Designing a minibinder against an actinomycete tautomerase

The site on this tautomerase from Actinomycetes poses a problem of mixed chemistry. Small nonpolar patches lie among acidic and basic side chains, spread over helices and loops. A binder, here 63 residues long, has to cover the nonpolar parts while compensating any polar groups it takes away from water.

Target sequence: MPLVRITQQDVRTPAQARQMADIVQDVMLELFAAPPGDRYQILETLPVGSILAEDTGLGIERSDGVVIIHVTQQGRSTEQKQAVYAALADRLAAADLVRPEDLILSVVHNDREDWSFGHGRAQFLTGEL

Starting binder: GPEELIKEIVEAAKKDPELRKNAFLKYLPKFEYYRKKLGEEGARKLLEDAWWALKKEFPEDFH

The two are predicted to dock like this:
């Protein structure tokens, strides 16, 4: 059940931003084994200058097209994470949406009890999920 | 065919618990083969059917 936050700057059309979110969802389904019908995405568009990203000495030059993607998830493996990083870089570049130099990902682990999908219930604990 | 692939994945995951988390990654080339044969909608359905089959067998590992 990945929760995804996609944060970009205002350099893409709404159609391009939606295409980016759709590619991210495809990768969640294919490589993070997200359940059918499971899409929880926040697409944030901020003014240019709002994302302050340097390179940690890696020699990576960012542009105004920088995108940070946060993923909160349960129990995905190191291999799945590495595959997701590679697939997003490759597919977003192939679609002319995000350069590999501009793509930053962070994946956070949480547990079954850390989710509520509505009605004030923890659906992983009630057995509804 | 697609049904046989799903059975293969489930049986492999029964024998190897580490495969359960990595089943979709391990079988990605076979899912890609079927994407070319079945088109995007057919490939999506195959992924969904595989997910439900794995969830049925290993409910704690798929969420």
């Amino acid at each position: 059940m990945p929760l995804v936050r996609i944060t970009q700057q205002d350099v893409r059309t709404p159609a391009q931003a939606r295409q980016m979110a759709d590619i991210v969802q495809d990768v969640m389904l294919e490589l993070f084994a997200a359940p059918p019908g499971d899409r929880y995405q926040i697409l944030e568009t901020l003014p240019v200058g709002s994302i302050l990203a340097e390179d940690t000495g890696l020699g990576i030059e960012r542009s105004d097209g920088v995108v940070i993607i946060h993923v909160t998830q349960q129990g995905r493996s190191t291999e799945q994470k590495q595959a997701v990083y590679a697939a997003l870089a490759d597919r977003l570049a192939a679609a002319d949406l995000v350069r590999p130099e501009d793509l930053i990902l962070s994946v956070v682990h949480n547990d079954r009890e850390d989710w509520s999908f509505g009605h004030g219930r923890a659906q992983f604990l009630t057995g509804e999920l | 065919g697609p049904e046989e692939l799903i059975k293969e994945i489930v049986e492999a995951a029964k024998k190897d618990p580490e495969l359960r988390k990595n089943a979709f990654l391990k079988y990605l080339p076979k899912f890609e083969y079927y994407r070319k044969k079945l088109g995007e909608e057919g490939a999506r359905k195959l992924l969904e059917d595989a997910w439900w089959a794995l969830k049925k067998e290993f409910p704690e590992d798929f969420h």

All structures and effects described here come from computation, and none from experiment. Each variant is compared with the parent sequence, the best design up to that point. Substitutions are always in the binder, and target residues are identified as such.

The first variant is L25→V/H63→V, changing the second helix and the C-terminus. Neither old residue has definable contacts, because the starting design has no reliable placement on the target. Computed binding goes up sharply, and this becomes the parent sequence. V25 rests against target E79, Q80 and A83. V63 packs against target Q74 and F124, with backbone hydrogen bonds to target M1 and R76. Compact nonpolar side chains probably suit these spots, though the credit cannot be divided.

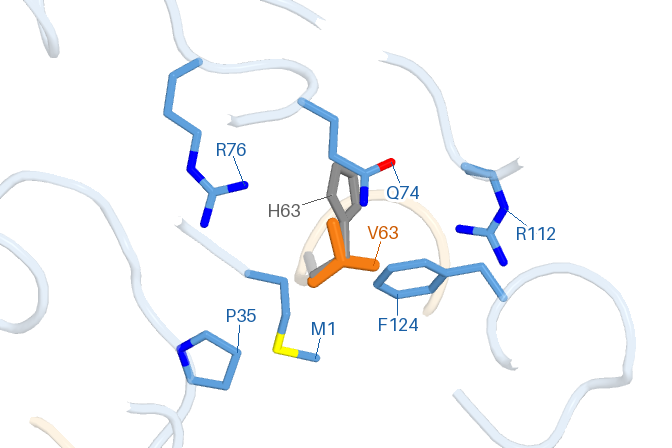
H63→V with target M1, Q74, R76 and F124, showing the old side chain in gray, the new one in orange and the target in blue. Dashes in these pictures mark polar contacts in a single prediction; the text goes by what most predictions agree on, which may be fewer bonds.

In N22→M/E60→A, the outgoing asparagine hydrogen-bonds to target S77 and E79, while the loop glutamate only grazes target R112. The variant is expected to be a much weaker binder. The model no longer settles on a placement, plausibly because methionine cannot replace the asparagine's hydrogen bonds.

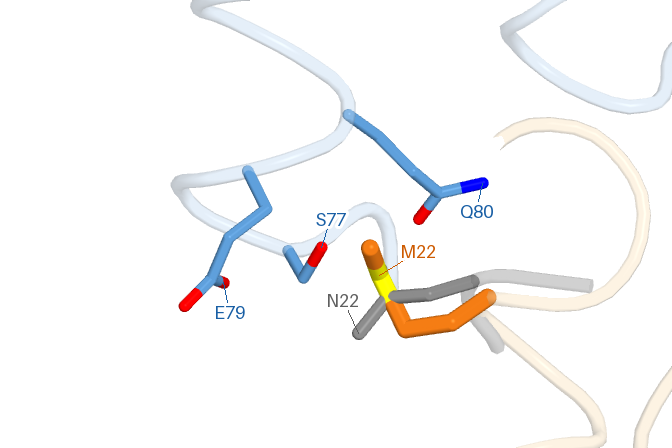
N22→M beside target S77, E79 and Q80.

F24→G/R35→F alters two positions in the second helix: F24 lies against target A33, and R35 forms a salt bridge with target E30. Predicted binding is greatly reduced. G24 only brushes target E30 and L31, F35 touches that glutamate without pairing with its charge, and binder K26 stops packing against target E79. The lost ring, the lost salt bridge and glycine's poor helix propensity may all contribute.

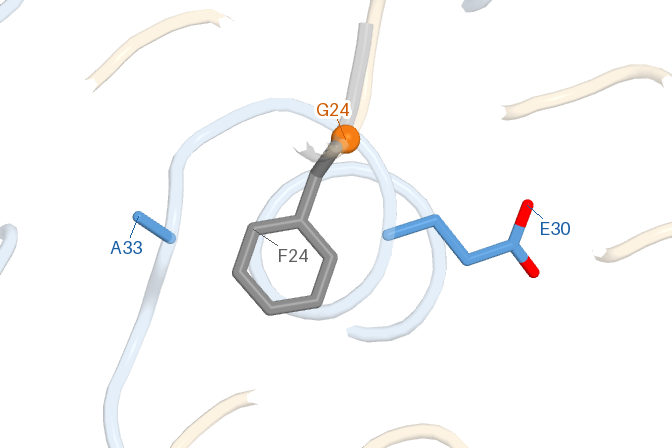
F24→G with target E30 and A33.

With K21→M/F24→H/L47→I, the ring over target A33 changes again. K21 hydrogen-bonds to the backbone of target G75 and, through its own backbone, to target Q80, while L47, in the third helix, just reaches target E30. The result is inferior by the score. M21 keeps the Q80 bond and lies against target A33 and R76, while H24 and I47 both meet target E30. Histidine hydrogen-bonds to that residue's backbone, which may be poor compensation for phenylalanine's nonpolar contact.

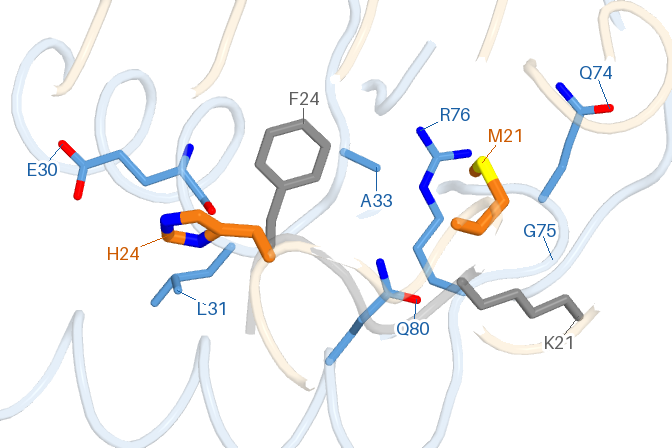
K21→M and F24→H among target E30, A33, G75, R76 and Q80.

K21→R/N22→Y/R44→K changes the residues bonded to target G75, S77 and E79, plus a third-helix arginine resting on target L29. By the model, this variant is far less likely to bind. No dependable pose remains. Two substitutions preserve charge, so suspicion falls on the bulky tyrosine replacing a short hydrogen-bonding side chain.

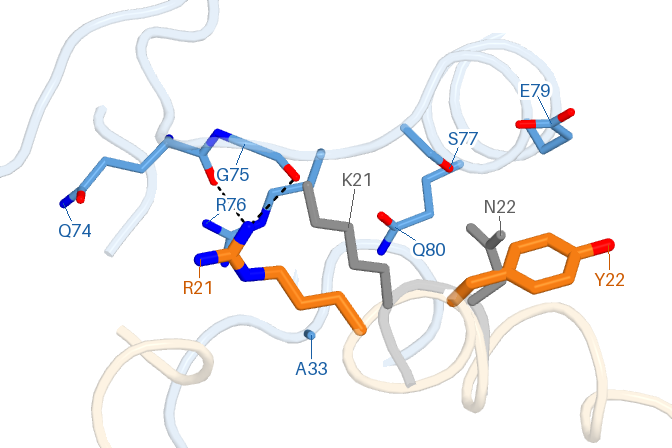
K21→R and N22→Y near target G75, S77, E79 and Q80.

K26→D/L28→R/A43→L replaces a lysine salt-bridged to target E79, a leucine against target L31, and an alanine with no lasting target contact. Predicted binding is improved, and all three substitutions enter the parent sequence. R28 still lies against target L31, presumably using its aliphatic stem, and L43 skims target E30. Yet binder D26 now sits near acidic target E79, and R28 near basic target R91. These contacts do not explain the gain, but they show that the salt bridge is dispensable in this combination.

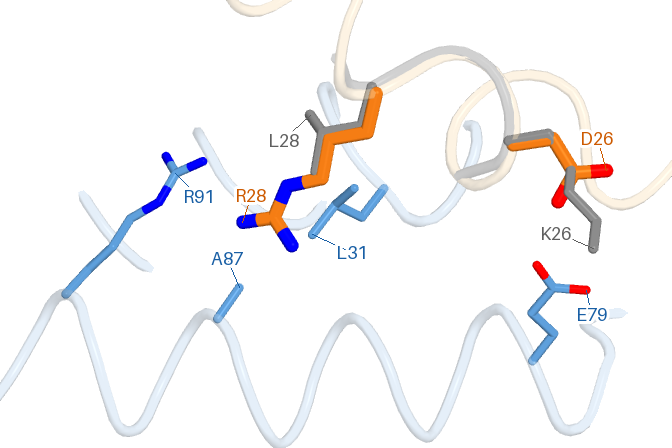
L28→R and K26→D with target L31, E79 and R91.

Both valines change in V25→R/K45→R/V63→P. V25 is now surrounded by target L31, E79, Q80 and A83, V63 holds the tail against target M1, Q74, R76 and F124, and K45 has no persistent partner. Computed binding goes down steeply. The complex loses its defined arrangement. Arginine is probably too long for valine's place, and proline has no backbone NH to donate.

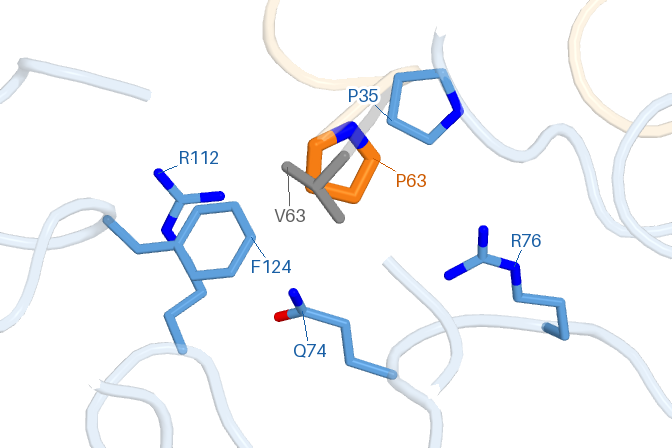
V63→P with target Q74, R76 and F124.

In K21→A/N22→D/E60→L, the old lysine contacts target G75, S77 and Q80, the asparagine bonds to target S77 and E79, and the glutamate lightly touches target R112. A weaker binder is expected. A21 retains only the backbone bond to target Q80, and L60 finds no regular partner. D22 keeps the bond to target S77 but brings negative charge beside target E79, so repulsion and reduced contact are both likely costs.

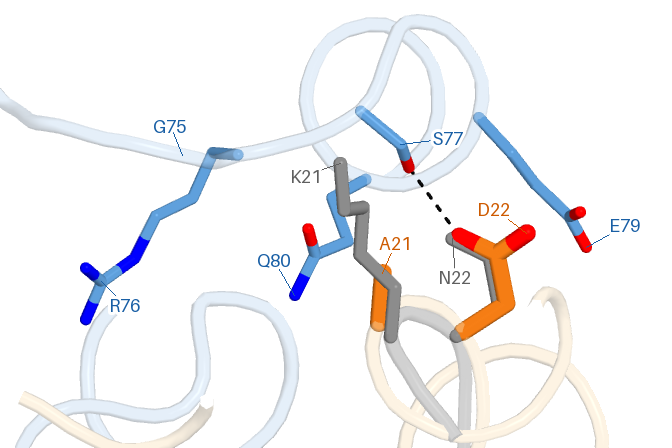
N22→D and K21→A beside target G75, S77, E79 and Q80.

V25→A/L47→K/V63→A shortens the valines at target A83 and F124 and puts a charge where leucine meets target E30. The variant is markedly inferior by the score. Its position on the target becomes uncertain. Alanine may underfill both valine sites, and the chance to pair lysine with a glutamate does not rescue the combination.

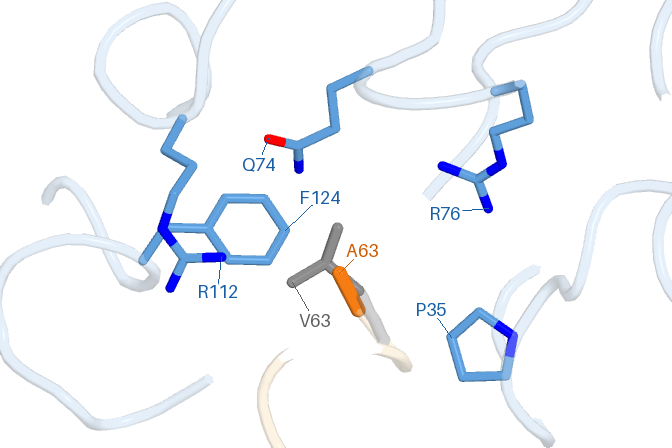
V63→A near target Q74, R76 and F124.

K21→R/R44→H/L47→I changes the lysine at target G75, S77 and Q80, an arginine now salt-bridged to target D26, and the leucine on target E30. Computed binding goes up, making this the parent sequence. R21 keeps the contacts with target S77 and Q80 but not G75. H44 lies across target D26, L29 and E30, hydrogen-bonding to the last, and both I47 and binder E48 gain contact with target L29. Fuller coverage of this helix probably outweighs the lost salt bridge. K21→R and L47→I each appeared earlier in an unsuccessful variant, a reminder that a group's result does not judge each member.

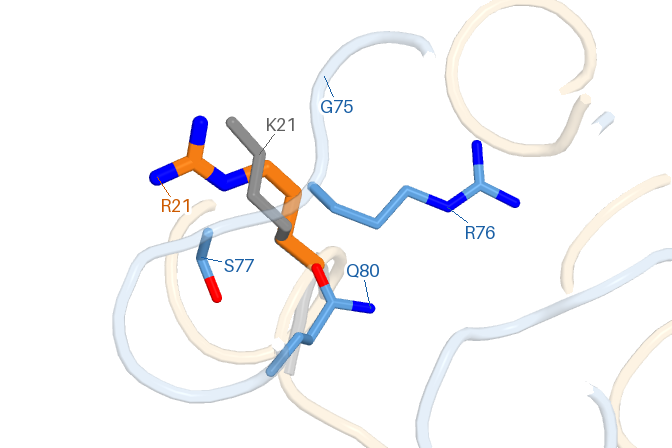
K21→R with target G75, S77 and Q80.

I47→Y/W52→Y/V63→E replaces the isoleucine on target L29 and E30, a tryptophan on target P36, and the terminal valine on target Q74 and F124. The model finds this variant less likely to bind. Both tyrosines keep their predecessors' partners. E63 retains the backbone bonds, adding a hydrogen bond to target Q74 and a salt bridge with target R112, while binder R21 leaves target S77. The new polar bonds may not repay the cost of desolvating a carboxylate, although the tyrosines could also be responsible.

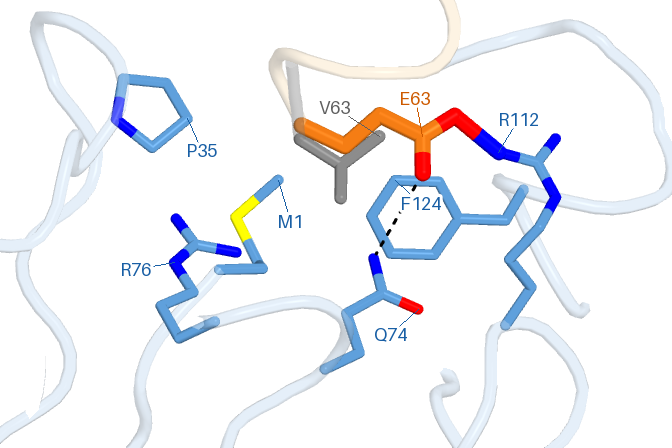
V63→E among target M1, Q74, R76, R112 and F124.

In N22→D/V25→T/W51→L, the asparagine bonds to target S77 and the valine touches target Q80 and A83. The third-helix tryptophan spans the target loop from A33 to P36, hydrogen-bonding to the A33 backbone. Predicted binding is severely reduced. No convincing pose survives. Leucine offers neither the indole's broad face nor its NH, a likely loss alongside the added polarity at binder positions 22 and 25.

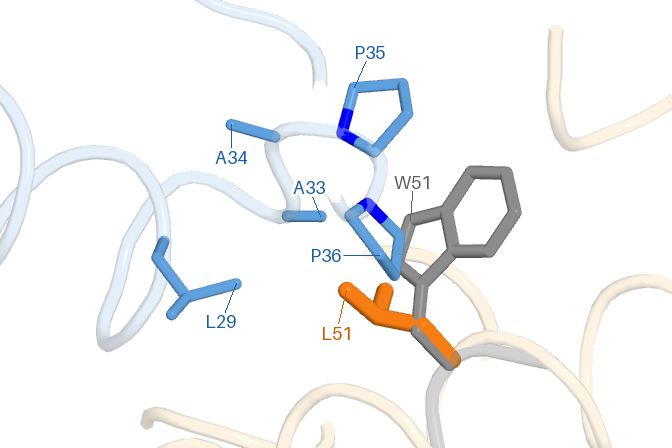
W51→L, overlaid on the parent's pose, with target A33, A34, P35 and P36.

E40→P/I47→Y/V63→T changes a glutamate close to the like charge of target E30, the isoleucine on target L29 and E30, and the valine at target Q74 and F124. This is expected to be a considerably weaker binder. P40 has no stable contact, and T63 keeps the backbone bonds and target F124 but loses target Q74. Y47 retains its partners, while binder H44 loses target D26 and E30. Proline or the larger tyrosine may be displacing the third helix.

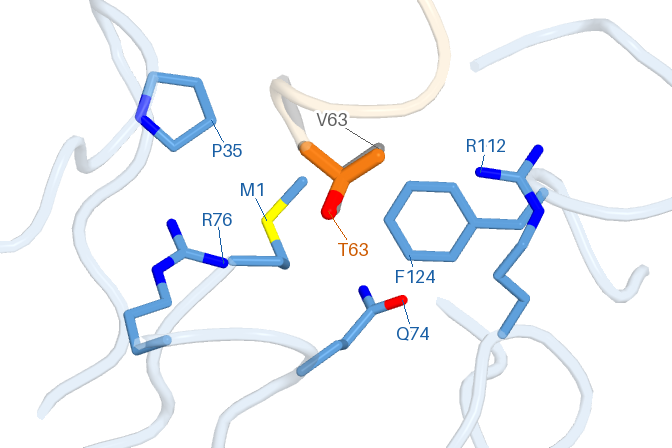
V63→T with target M1, Q74, R76 and F124.

F24→I/I47→K/E48→L alters the residues lying on target A33, on target L29 and E30, and on target L29 and P36, respectively. Computed binding goes down a long way. The binder cannot be placed with confidence. Lysine at position 47 has now accompanied this result twice, suggesting that charge suits the contact with target L29 poorly, though it never appears alone.

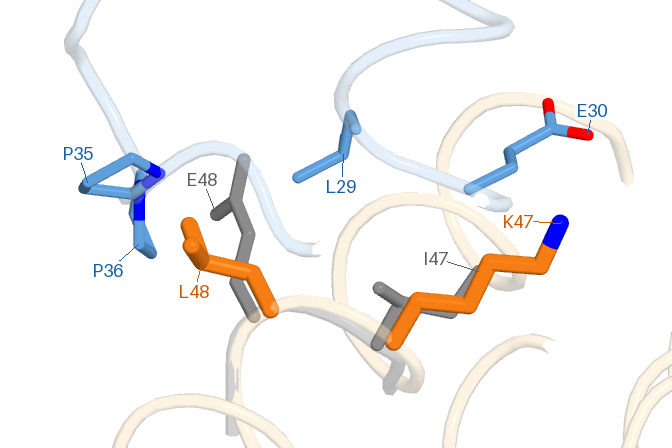
I47→K and E48→L, superimposed on the parent's pose, near target L29, E30 and P36.

F24→R/R35→D/W51→T removes the two aromatic rings at target A33 and reverses the charge paired with target E30. The variant is far inferior by the score. Again there is no trustworthy pose, probably because the target loop loses its nonpolar cover while a salt bridge turns into repulsion.

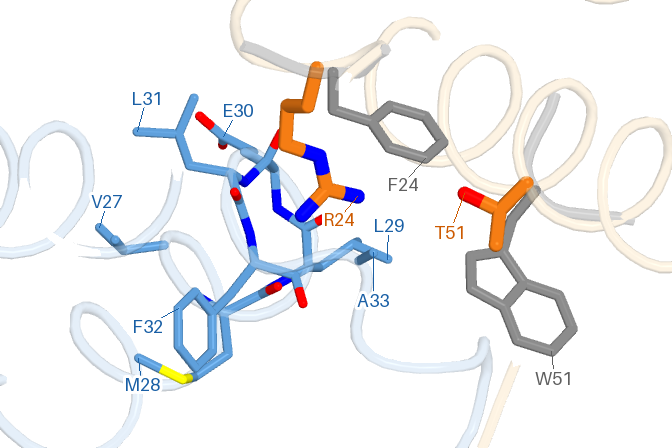
W51→T and F24→R, laid onto the parent's pose, with target E30, F32 and A33.

L43→I/E48→N changes a leucine at the fringe of target E30 and the glutamate lying against target L29 and P36. Predicted binding is reduced. I43 makes no consistent contact, N48 reaches only target P36, and binder E40 comes near acidic target D26. The shorter asparagine may leave target L29 less well covered.

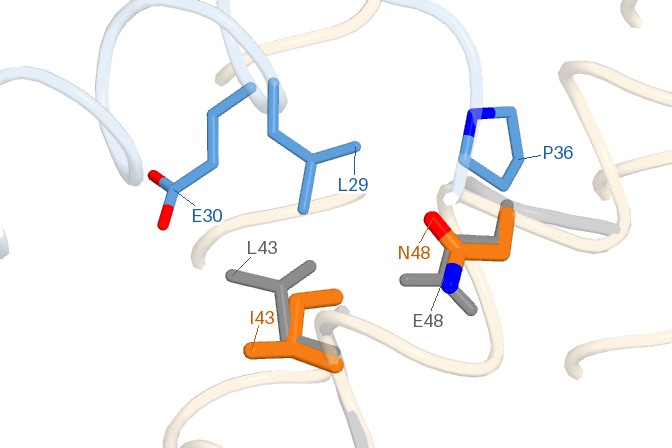
E48→N and L43→I beside target L29, E30 and P36.

The best design overall carries K21→R/L25→V/K26→D/L28→R/A43→L/R44→H/L47→I/H63→V. It has a confidently modelled interface and is expected to be a much stronger binder than the start.

Final binder: GPEELIKEIVEAAKKDPELRRNAFVDYRPKFEYYRKKLGEEGLHKLIEDAWWALKKEFPEDFV

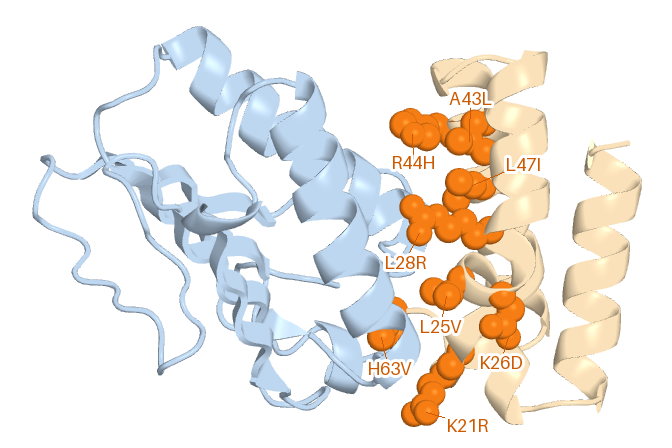
The whole final complex, with the target in pale blue, the binder in pale orange and side chains that differ from the start as orange spheres.

The predictions favor close packing supported by a few hydrogen bonds, although every inference rests on grouped substitutions. In the binder, they favor valine at 25 against target Q80 and A83, and at 63 against target Q74 and F124, with the terminal backbone free to bond to target M1 and R76. The target loop from A33 to P36 is best covered by aromatic rings, here F24, W51 and W52. Binder H44, I47 and the long side chain of E48 cover target L29, while R35 pairs with target E30. Near target S77, the preferred binder residues are a long basic side chain at 21 and a small neutral amide at 22.

The predictions argue against shrinking, enlarging or adding polarity to either valine, removing those aromatic rings or R35, putting lysine or tyrosine at 47, and introducing bulk or negative charge at 22. Salt bridges alone are a poor guide: computed binding goes up in two variants that surrender one, and down in a variant that gains one.